The surface this nanobody covers takes in the target's N-terminal stretch, neighbouring strands, and a helix with the loop that follows it. It mixes exposed hydrophobic side chains with polar groups and acidic glutamates. The target is an Fe/B12 periplasmic-binding domain-containing protein from Bacteroidota.

Target sequence: MLSEIVSPNPEAPVMVIFGGSPIRRAEVLNLIKSIDADITAYGVLSQEEGLQLLQSLPLVSLVLIGGRYTEDQRFAIKQFIADKLPHTAVTEPGWAYTYNDENIKKDLTKKLAEKMIIRNINNKTK

Starting nanobody: QVQLVESGGGLVQAEGSLRLSCLVSGDIFNVFYMGWYRQAPGKQREFVARIFNDGRIDYADSVRGRFTISKDNSKKTLYLQMGSLQPEDTAVYYCRLLAGRQYWGQGTQVTVSS

Folding the sequences together gives this model.
Amino acid sequence: MLSEIVSPNPEAPVMVIFGGSPIRRAEVLNLIKSIDADITAYGVLSQEEGLQLLQSLPLVSLVLIGGRYTEDQRFAIKQFIADKLPHTAVTEPGWAYTYNDENIKKDLTKKLAEKMIIRNINNKTK
Amino acid sequence: QVQLVESGGGLVQAEGSLRLSCLVSGDIFNVFYMGWYRQAPGKQREFVARIFNDGRIDYADSVRGRFTISKDNSKKTLYLQMGSLQPEDTAVYYCRLLAGRQYWGQGTQVTVSS
């Protein structure tokens, strides 16, 4: 079953989570809910489902690649993002930093803020 | 442009049945799923049922066994057969399409009287 957090704001940032199991996917989605930000999030359980979903989304702010995805799966997902979604950030718990909820929340918060900060700097020229 | 138009809502007695339709107009690409959501007065919009392009079907626990989602690709129409209706099923029912973008219909009212 696809897991969703659907913001009432259609302009809310969109996030896609490549989860390794239903339990871990649910835990990550609960962590995202704990971030005080208005986000639409989709949780998938396979590379194939996730890539199909990414093809269906015009704008994605952030992709989380779960720690149980293999190096080959991870490379394919990141290559798709580089080719089709060049402004999408990627977070890789257990690969880019130690896997725990504190580090995941920290990196999610940092990367979501970077998207908003970059946009605000551009709007404030000079 | 893509538009979703729901129909089939109305007033029905408890234990009754209704069939909702959602006609999709326009060209769509990269369909991920089509589905139904509902919103009761004073509540948040909630998931009811969805059918994925590969044929997988999800139901909310509250409607499993009572509602059946289906589609007819030749008619570009999504259906929701609702049986054993209860007053708590009273809501505005919305069609949703996730395909290149997210699309919503205008909604159709379903009212179940006791």

Every structure and binding effect here comes from computation, not measurement. Each step edits the template, meaning the best design so far. Residues are numbered sequentially along each chain, without an antibody numbering scheme.

## Step 1: F32H and L98I

Do F32H in CDR1 and L98I in CDR3 give the target a stronger partner than the starting template? No, a weaker one is predicted. The edits make a ring more polar and move a hydrophobic branch closer to the backbone. Neither design can be placed reliably on the target, so contacts cannot explain the difference.

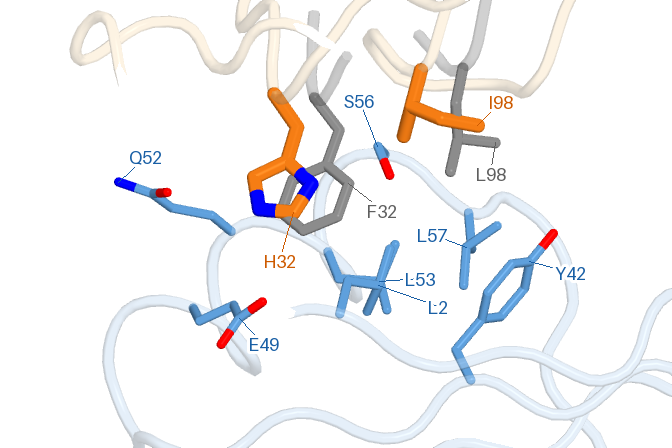
F32H and L98I, with old side chains in gray, new ones in orange, and target residues including Y42, Q52, L53 and L57 in blue. The close-ups each come from a single predicted structure, whose polar contacts are dashed; some don't hold up in repeat predictions, and the text doesn't count them.

## Step 2: R50W and R56A

Do R50W and R56A undermine the template? Yes, they weaken predicted binding. CDR2 trades two positive charges for a bulky ring and a methyl group. That may suit an acidic patch poorly, though the binding geometry is uncertain before and after.

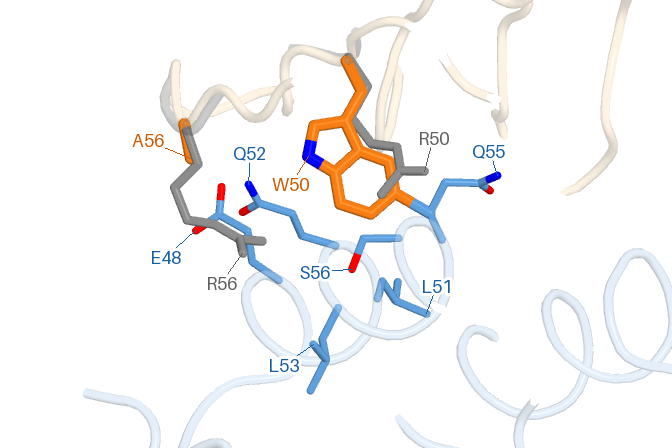
R50W and R56A near target E48, Q52 and S56, with the old binder laid onto the new pose.

## Step 3: A99Q

Does the A99Q variant lose or gain affinity? It is predicted to lose affinity. A small CDR3 side chain becomes longer and polar, but without a dependable pose for either design, the cause stays open.

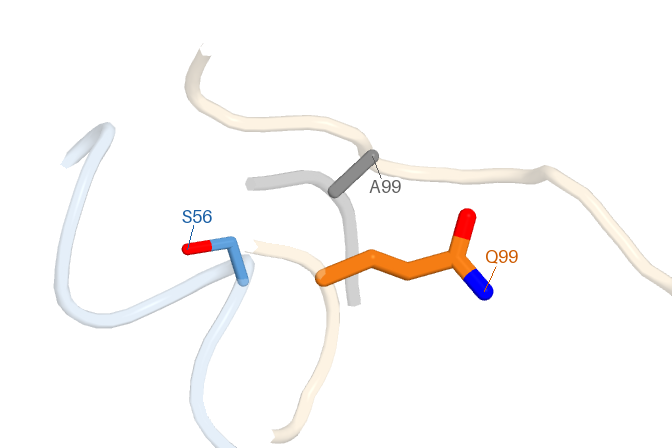
A99Q beside target S56.

## Step 4: Y33D and R50V

Would Y33D and R50V loosen the nanobody's grip? Yes, its modelled grip loosens. CDR1 gains an acid in place of a ring while CDR2 loses a base. The more negative surface may be unwelcome near the target's glutamates, but no reliable contacts confirm this.

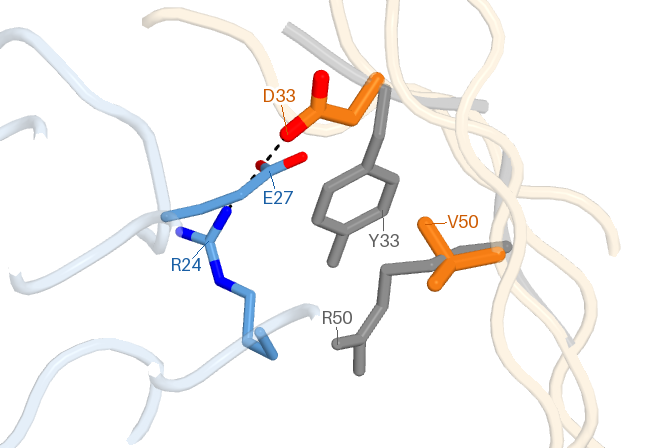
Y33D and R50V with target R24 and E27, the old binder overlaid on the new pose.

## Step 5: F32Q and R50K

Do F32Q and R50K make a stronger partner? No, the prediction is a weaker one. CDR2 keeps its charge, while CDR1 exchanges an aromatic ring for an amide. The pose remains unresolved, and either edit could be responsible.

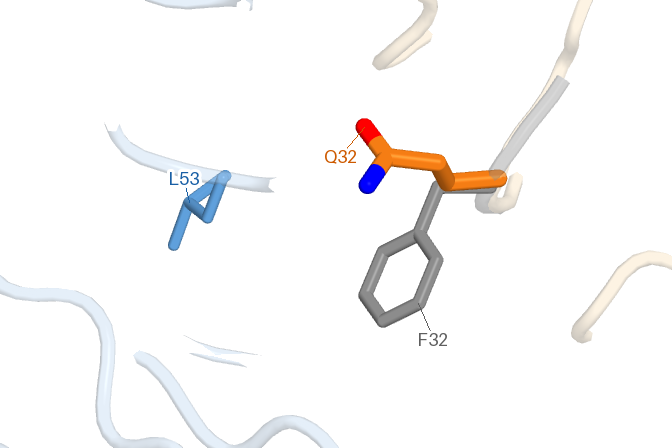
F32Q near target L53, with the old binder superimposed on the new pose.

## Step 6: V31W and Y33W

Do V31W and Y33W set the template back? Yes, computed binding weakens. Tryptophans offer CDR1 plenty of surface to bury, but they also need room. No convincing placement emerges to show whether crowding is the problem.

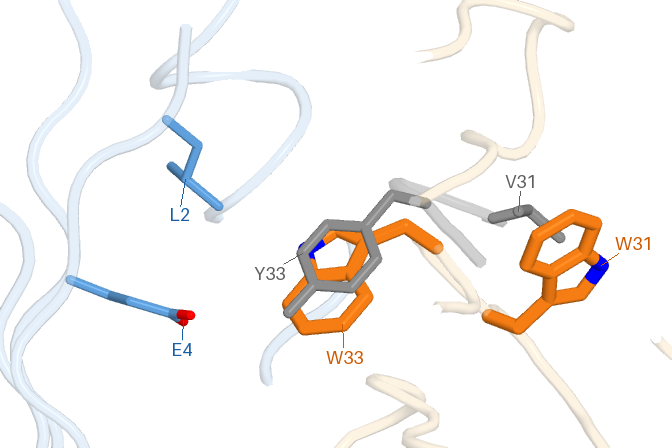
V31W and Y33W with target L2 and E4.

## Step 7: F32R and F52Y

Does affinity rise or fall with F32R and F52Y? It is expected to fall. A CDR1 phenylalanine becomes charged and a CDR2 phenylalanine gains a hydroxyl. Both positions become less hydrophobic, though the pose is too uncertain to tie that to the loss.

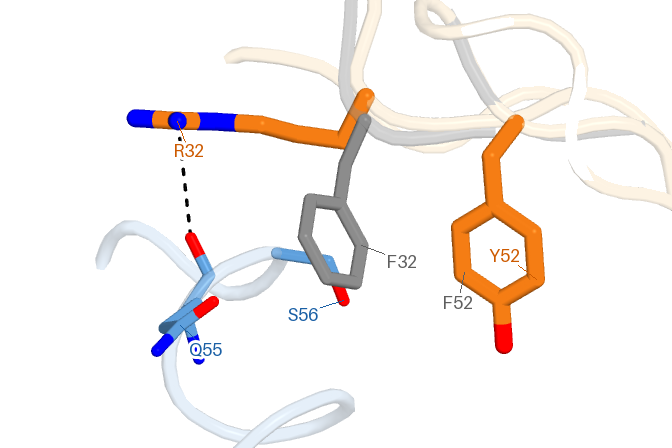
F32R and F52Y near target Q55 and S56, with the old binder laid onto the new pose.

## Step 8: D58E and R96K

Would the nanobody lose grip with D58E and R96K? No, its predicted grip tightens, and this variant becomes the template.

A well-defined complex now appears. In CDR2, E58 rests against target M1 and hydrogen-bonds to the backbone of target L2. In CDR3, K96 forms a salt bridge with target E4 and a hydrogen bond to target Y42. Both edits preserve charge, so the gain probably reflects geometry: glutamate reaches farther than aspartate, and lysine has a more compact tip than arginine. Because they arrive together, neither can take sole credit.

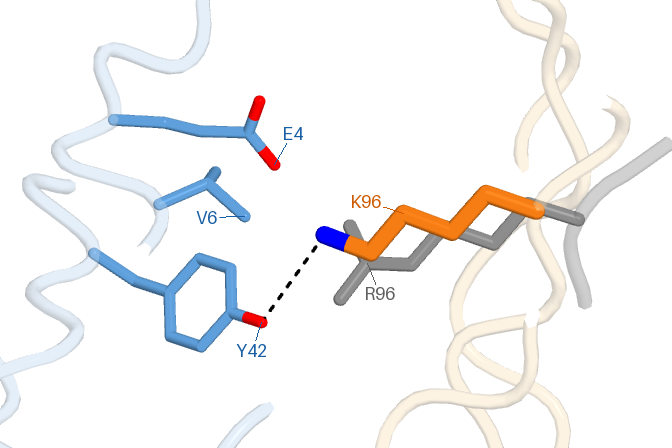
R96K with target E4, V6 and Y42.

## Step 9: F32W and F52Y

Do F32W and F52Y give the target a stronger partner? No, a far weaker one is predicted. In the template, F32 lies against Q52 and L53 on the target helix, and F52 touches target L2. With both side chains enlarged, the defined pose disappears, suggesting that at least one site tolerates little extra bulk or polarity.

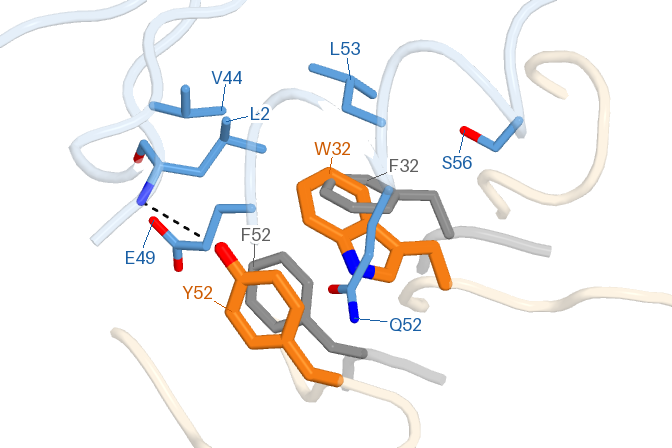
F32W and F52Y among target L2, E49, Q52 and L53.

## Step 10: E58K

Does E58K undermine what the template does well? Yes, predicted binding suffers badly. E58 holds target M1 and the backbone of L2, whereas the lysine variant has no reliable placement. Lysine's side chain cannot accept a hydrogen bond as a carboxylate does, which may explain why length alone is insufficient.

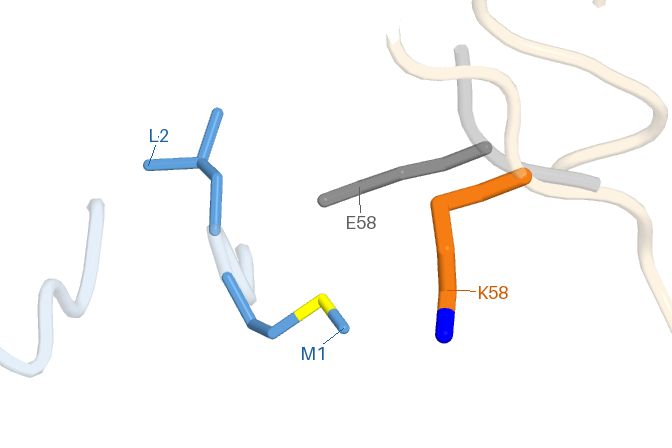
E58K beside target M1 and L2.

## Step 11: K96L

Does K96L lose or gain affinity relative to the template? It loses a great deal of computed affinity. Leucine can make neither the salt bridge to target E4 nor the hydrogen bond to target Y42, and the pose becomes uncertain. Since the starting design has arginine here, the site may want a positive charge that is also precisely placed.

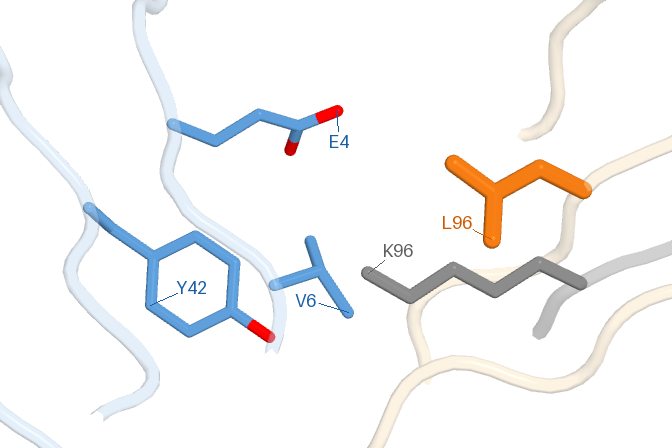
K96L with target E4, V6 and Y42.

## Step 12: E58V and G100M

Would E58V and G100M loosen the grip? Yes, the modelled grip loosens sharply, and the complex is no longer well defined. Valine lacks the carboxylate that E58 offers the target's N-terminus. In CDR3, methionine replaces a glycine whose backbone hydrogen-bonds to that of target S56. Step 10 makes position 58 a plausible culprit, but this pair does not isolate it.

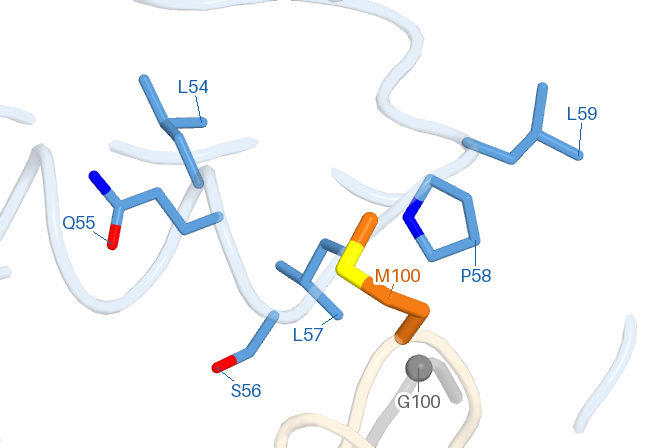
G100M near target S56, L57 and P58, with the variant laid onto the template's pose.

## Step 13: G100N and R101K

Do G100N and R101K in CDR3 make a stronger partner? No, an about equivalent one is predicted, and the template stays. N100 meets target P58 but loses the backbone bond to S56. K101 makes no lasting contact, where R101 has a salt bridge with target E11. The new packing may offset those losses, or these contacts may contribute little.

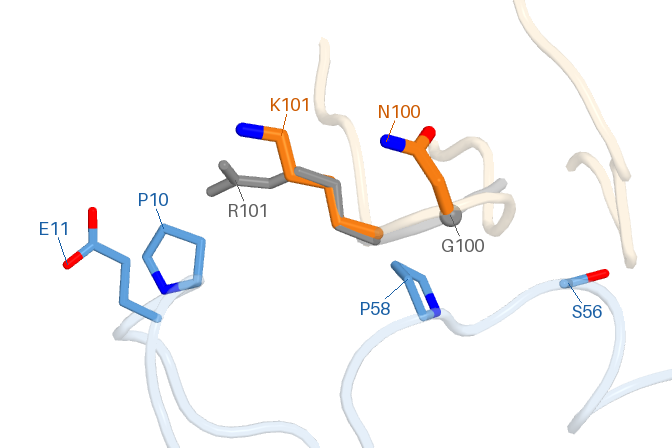
G100N and R101K with target P10, E11, S56 and P58.

## Step 14: G100R

Does G100R undermine the template? No, it keeps pace in predicted binding, though it is not adopted. Arginine preserves the backbone hydrogen bond to target S56 and adds packing against target P58. There seems to be room for a long side chain here, but the extra contact brings no clear benefit.

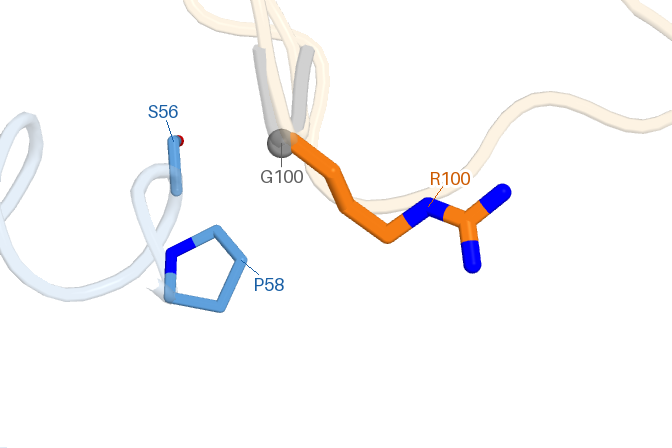
G100R beside target S56 and P58.

## Step 15: A99D and G100R

Does pairing A99D with G100R lose or gain affinity? It brings a large predicted gain, and both edits enter the template.

R100 makes the same contacts as in step 14, and D99, like the alanine before it, only grazes target S56. Elsewhere, binder N30 gains a hydrogen bond to the backbone of target Q55. As G100R alone is neutral, A99D makes the difference, at least alongside R100. Its own contact does not explain why. Perhaps aspartate steadies CDR3 or balances the neighbouring arginines.

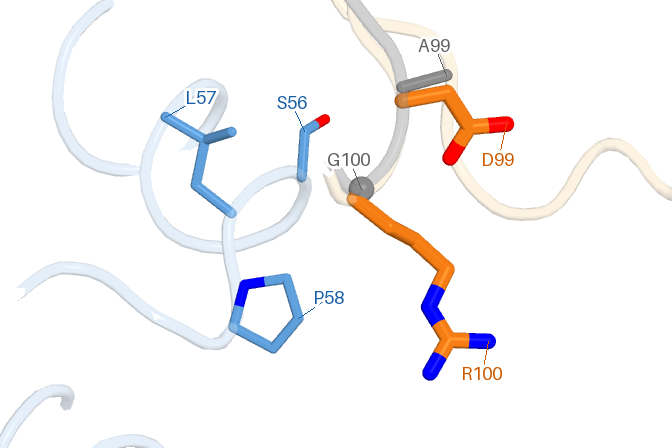
A99D and G100R with target S56, L57 and P58.

## Step 16: N30T and R101Y

Would a variant with N30T and R101Y lose grip? Yes, its computed grip is far looser, with no trustworthy pose. In the template, N30 in CDR1 hydrogen-bonds to target Q55 and S56, and R101 pairs with target E11. Step 13 tolerates losing that salt bridge, so the threonine or the tyrosine's bulk may matter more here.

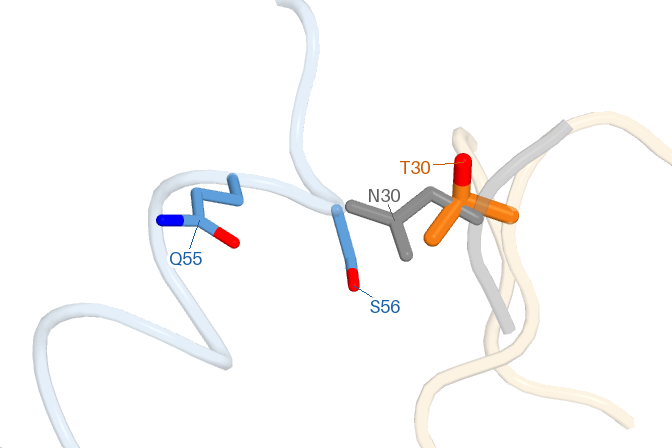
N30T beside target Q55 and S56.

## Step 17: Y33F

Does Y33F give the target a stronger partner? Yes, a stronger one is predicted, and it becomes the template.

Removing the hydroxyl costs this CDR1 residue its hydrogen bond to target E4, but the ring keeps its contact with target L2 and now also meets Y42. Binder Y37 gains packing against target E4 and V6, and binder N30 adds a hydrogen bond to target S56. Closer packing seems to be worth more than the lost polar contact.

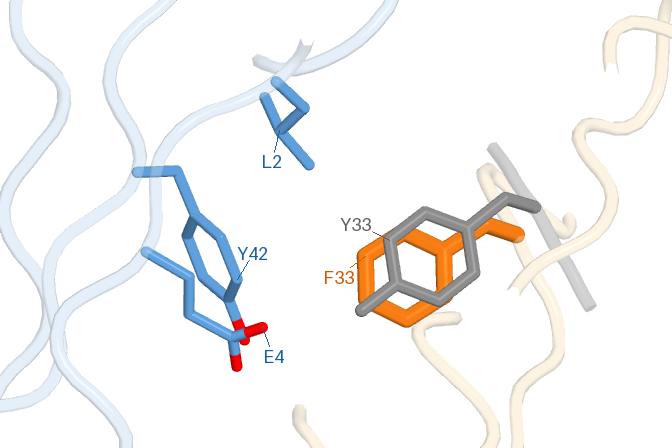
Y33F with target L2, E4 and Y42.

## Step 18: F52L and R100W

Do F52L and R100W undermine the template? Yes, modelled binding weakens. L52 gives up the phenylalanine's contact with target L2 and only brushes E49. W100 still lies against target P58 but loses the backbone bond to S56. Either loss could account for the decline.

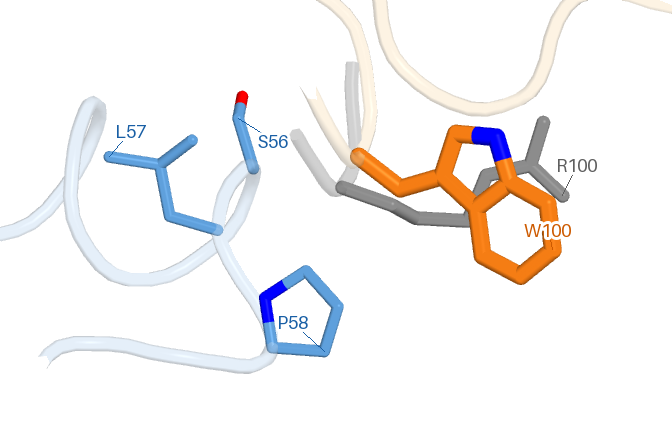
R100W with target S56, L57 and P58.

## Step 19: F32K and F33G

Does affinity rise or fall with F32K and F33G? It is predicted to fall steeply. The template's F32 covers target Q52 and L53, while its F33 covers target L2 and Y42. A flexible charged chain and a glycine probably cannot replace that packing, and the variant has no dependable pose.

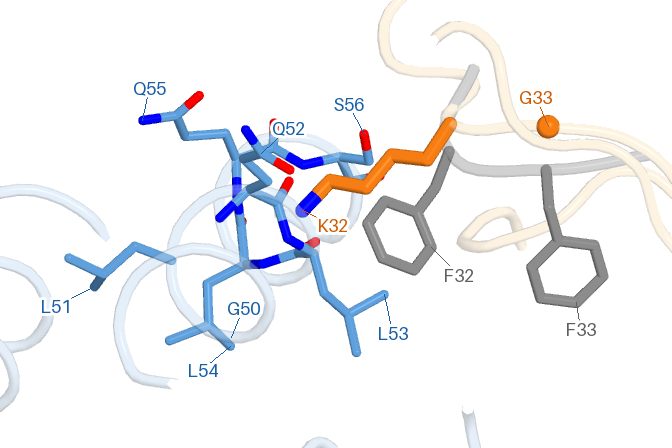
F32K and F33G near target G50 through S56, with the variant laid onto the template's pose.

## What this target wants

The best design comes from step 17 and carries Y33F, D58E, R96K, A99D and G100R. It is predicted to bind far better than the start, with a well-defined interface.

Final nanobody: QVQLVESGGGLVQAEGSLRLSCLVSGDIFNVFFMGWYRQAPGKQREFVARIFNDGRIEYADSVRGRFTISKDNSKKTLYLQMGSLQPEDTAVYYCKLLDRRQYWGQGTQVTVSS

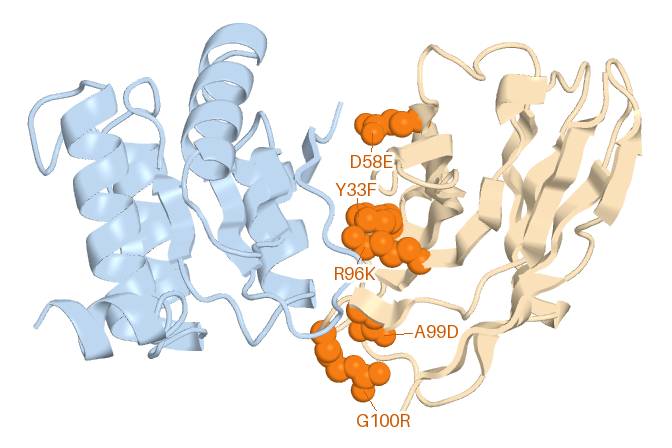
The final complex, with the target in pale blue, the binder in pale orange and the changed side chains as orange spheres.

The predictions favor well-placed polar anchors on the binder: glutamate at 58 for the target's N-terminal backbone, and lysine at 96 for target E4 and Y42. Binder Y37 and R50 also engage E4, while R56 and R101 pair with target E49 and E11, respectively.

For packing, they favor phenylalanines at binder positions 32, 33 and 52, the first against the target helix and the others against target L2. Binder L98 adds contact with target Y42 and L57, and R45, Q102 and W104 line the target stretch from V6 to P10. Near the end of the helix, the preferred binder keeps N30's hydrogen bonds and combines D99 with R100.

The changes to avoid, on these predictions, are reversing the charge at 58, making 96 hydrophobic and restoring the hydroxyl at 33. Every variant that replaces F32, R50 or F52 also fares worse, though always with a second edit present, so the individual roles of those residues are less certain.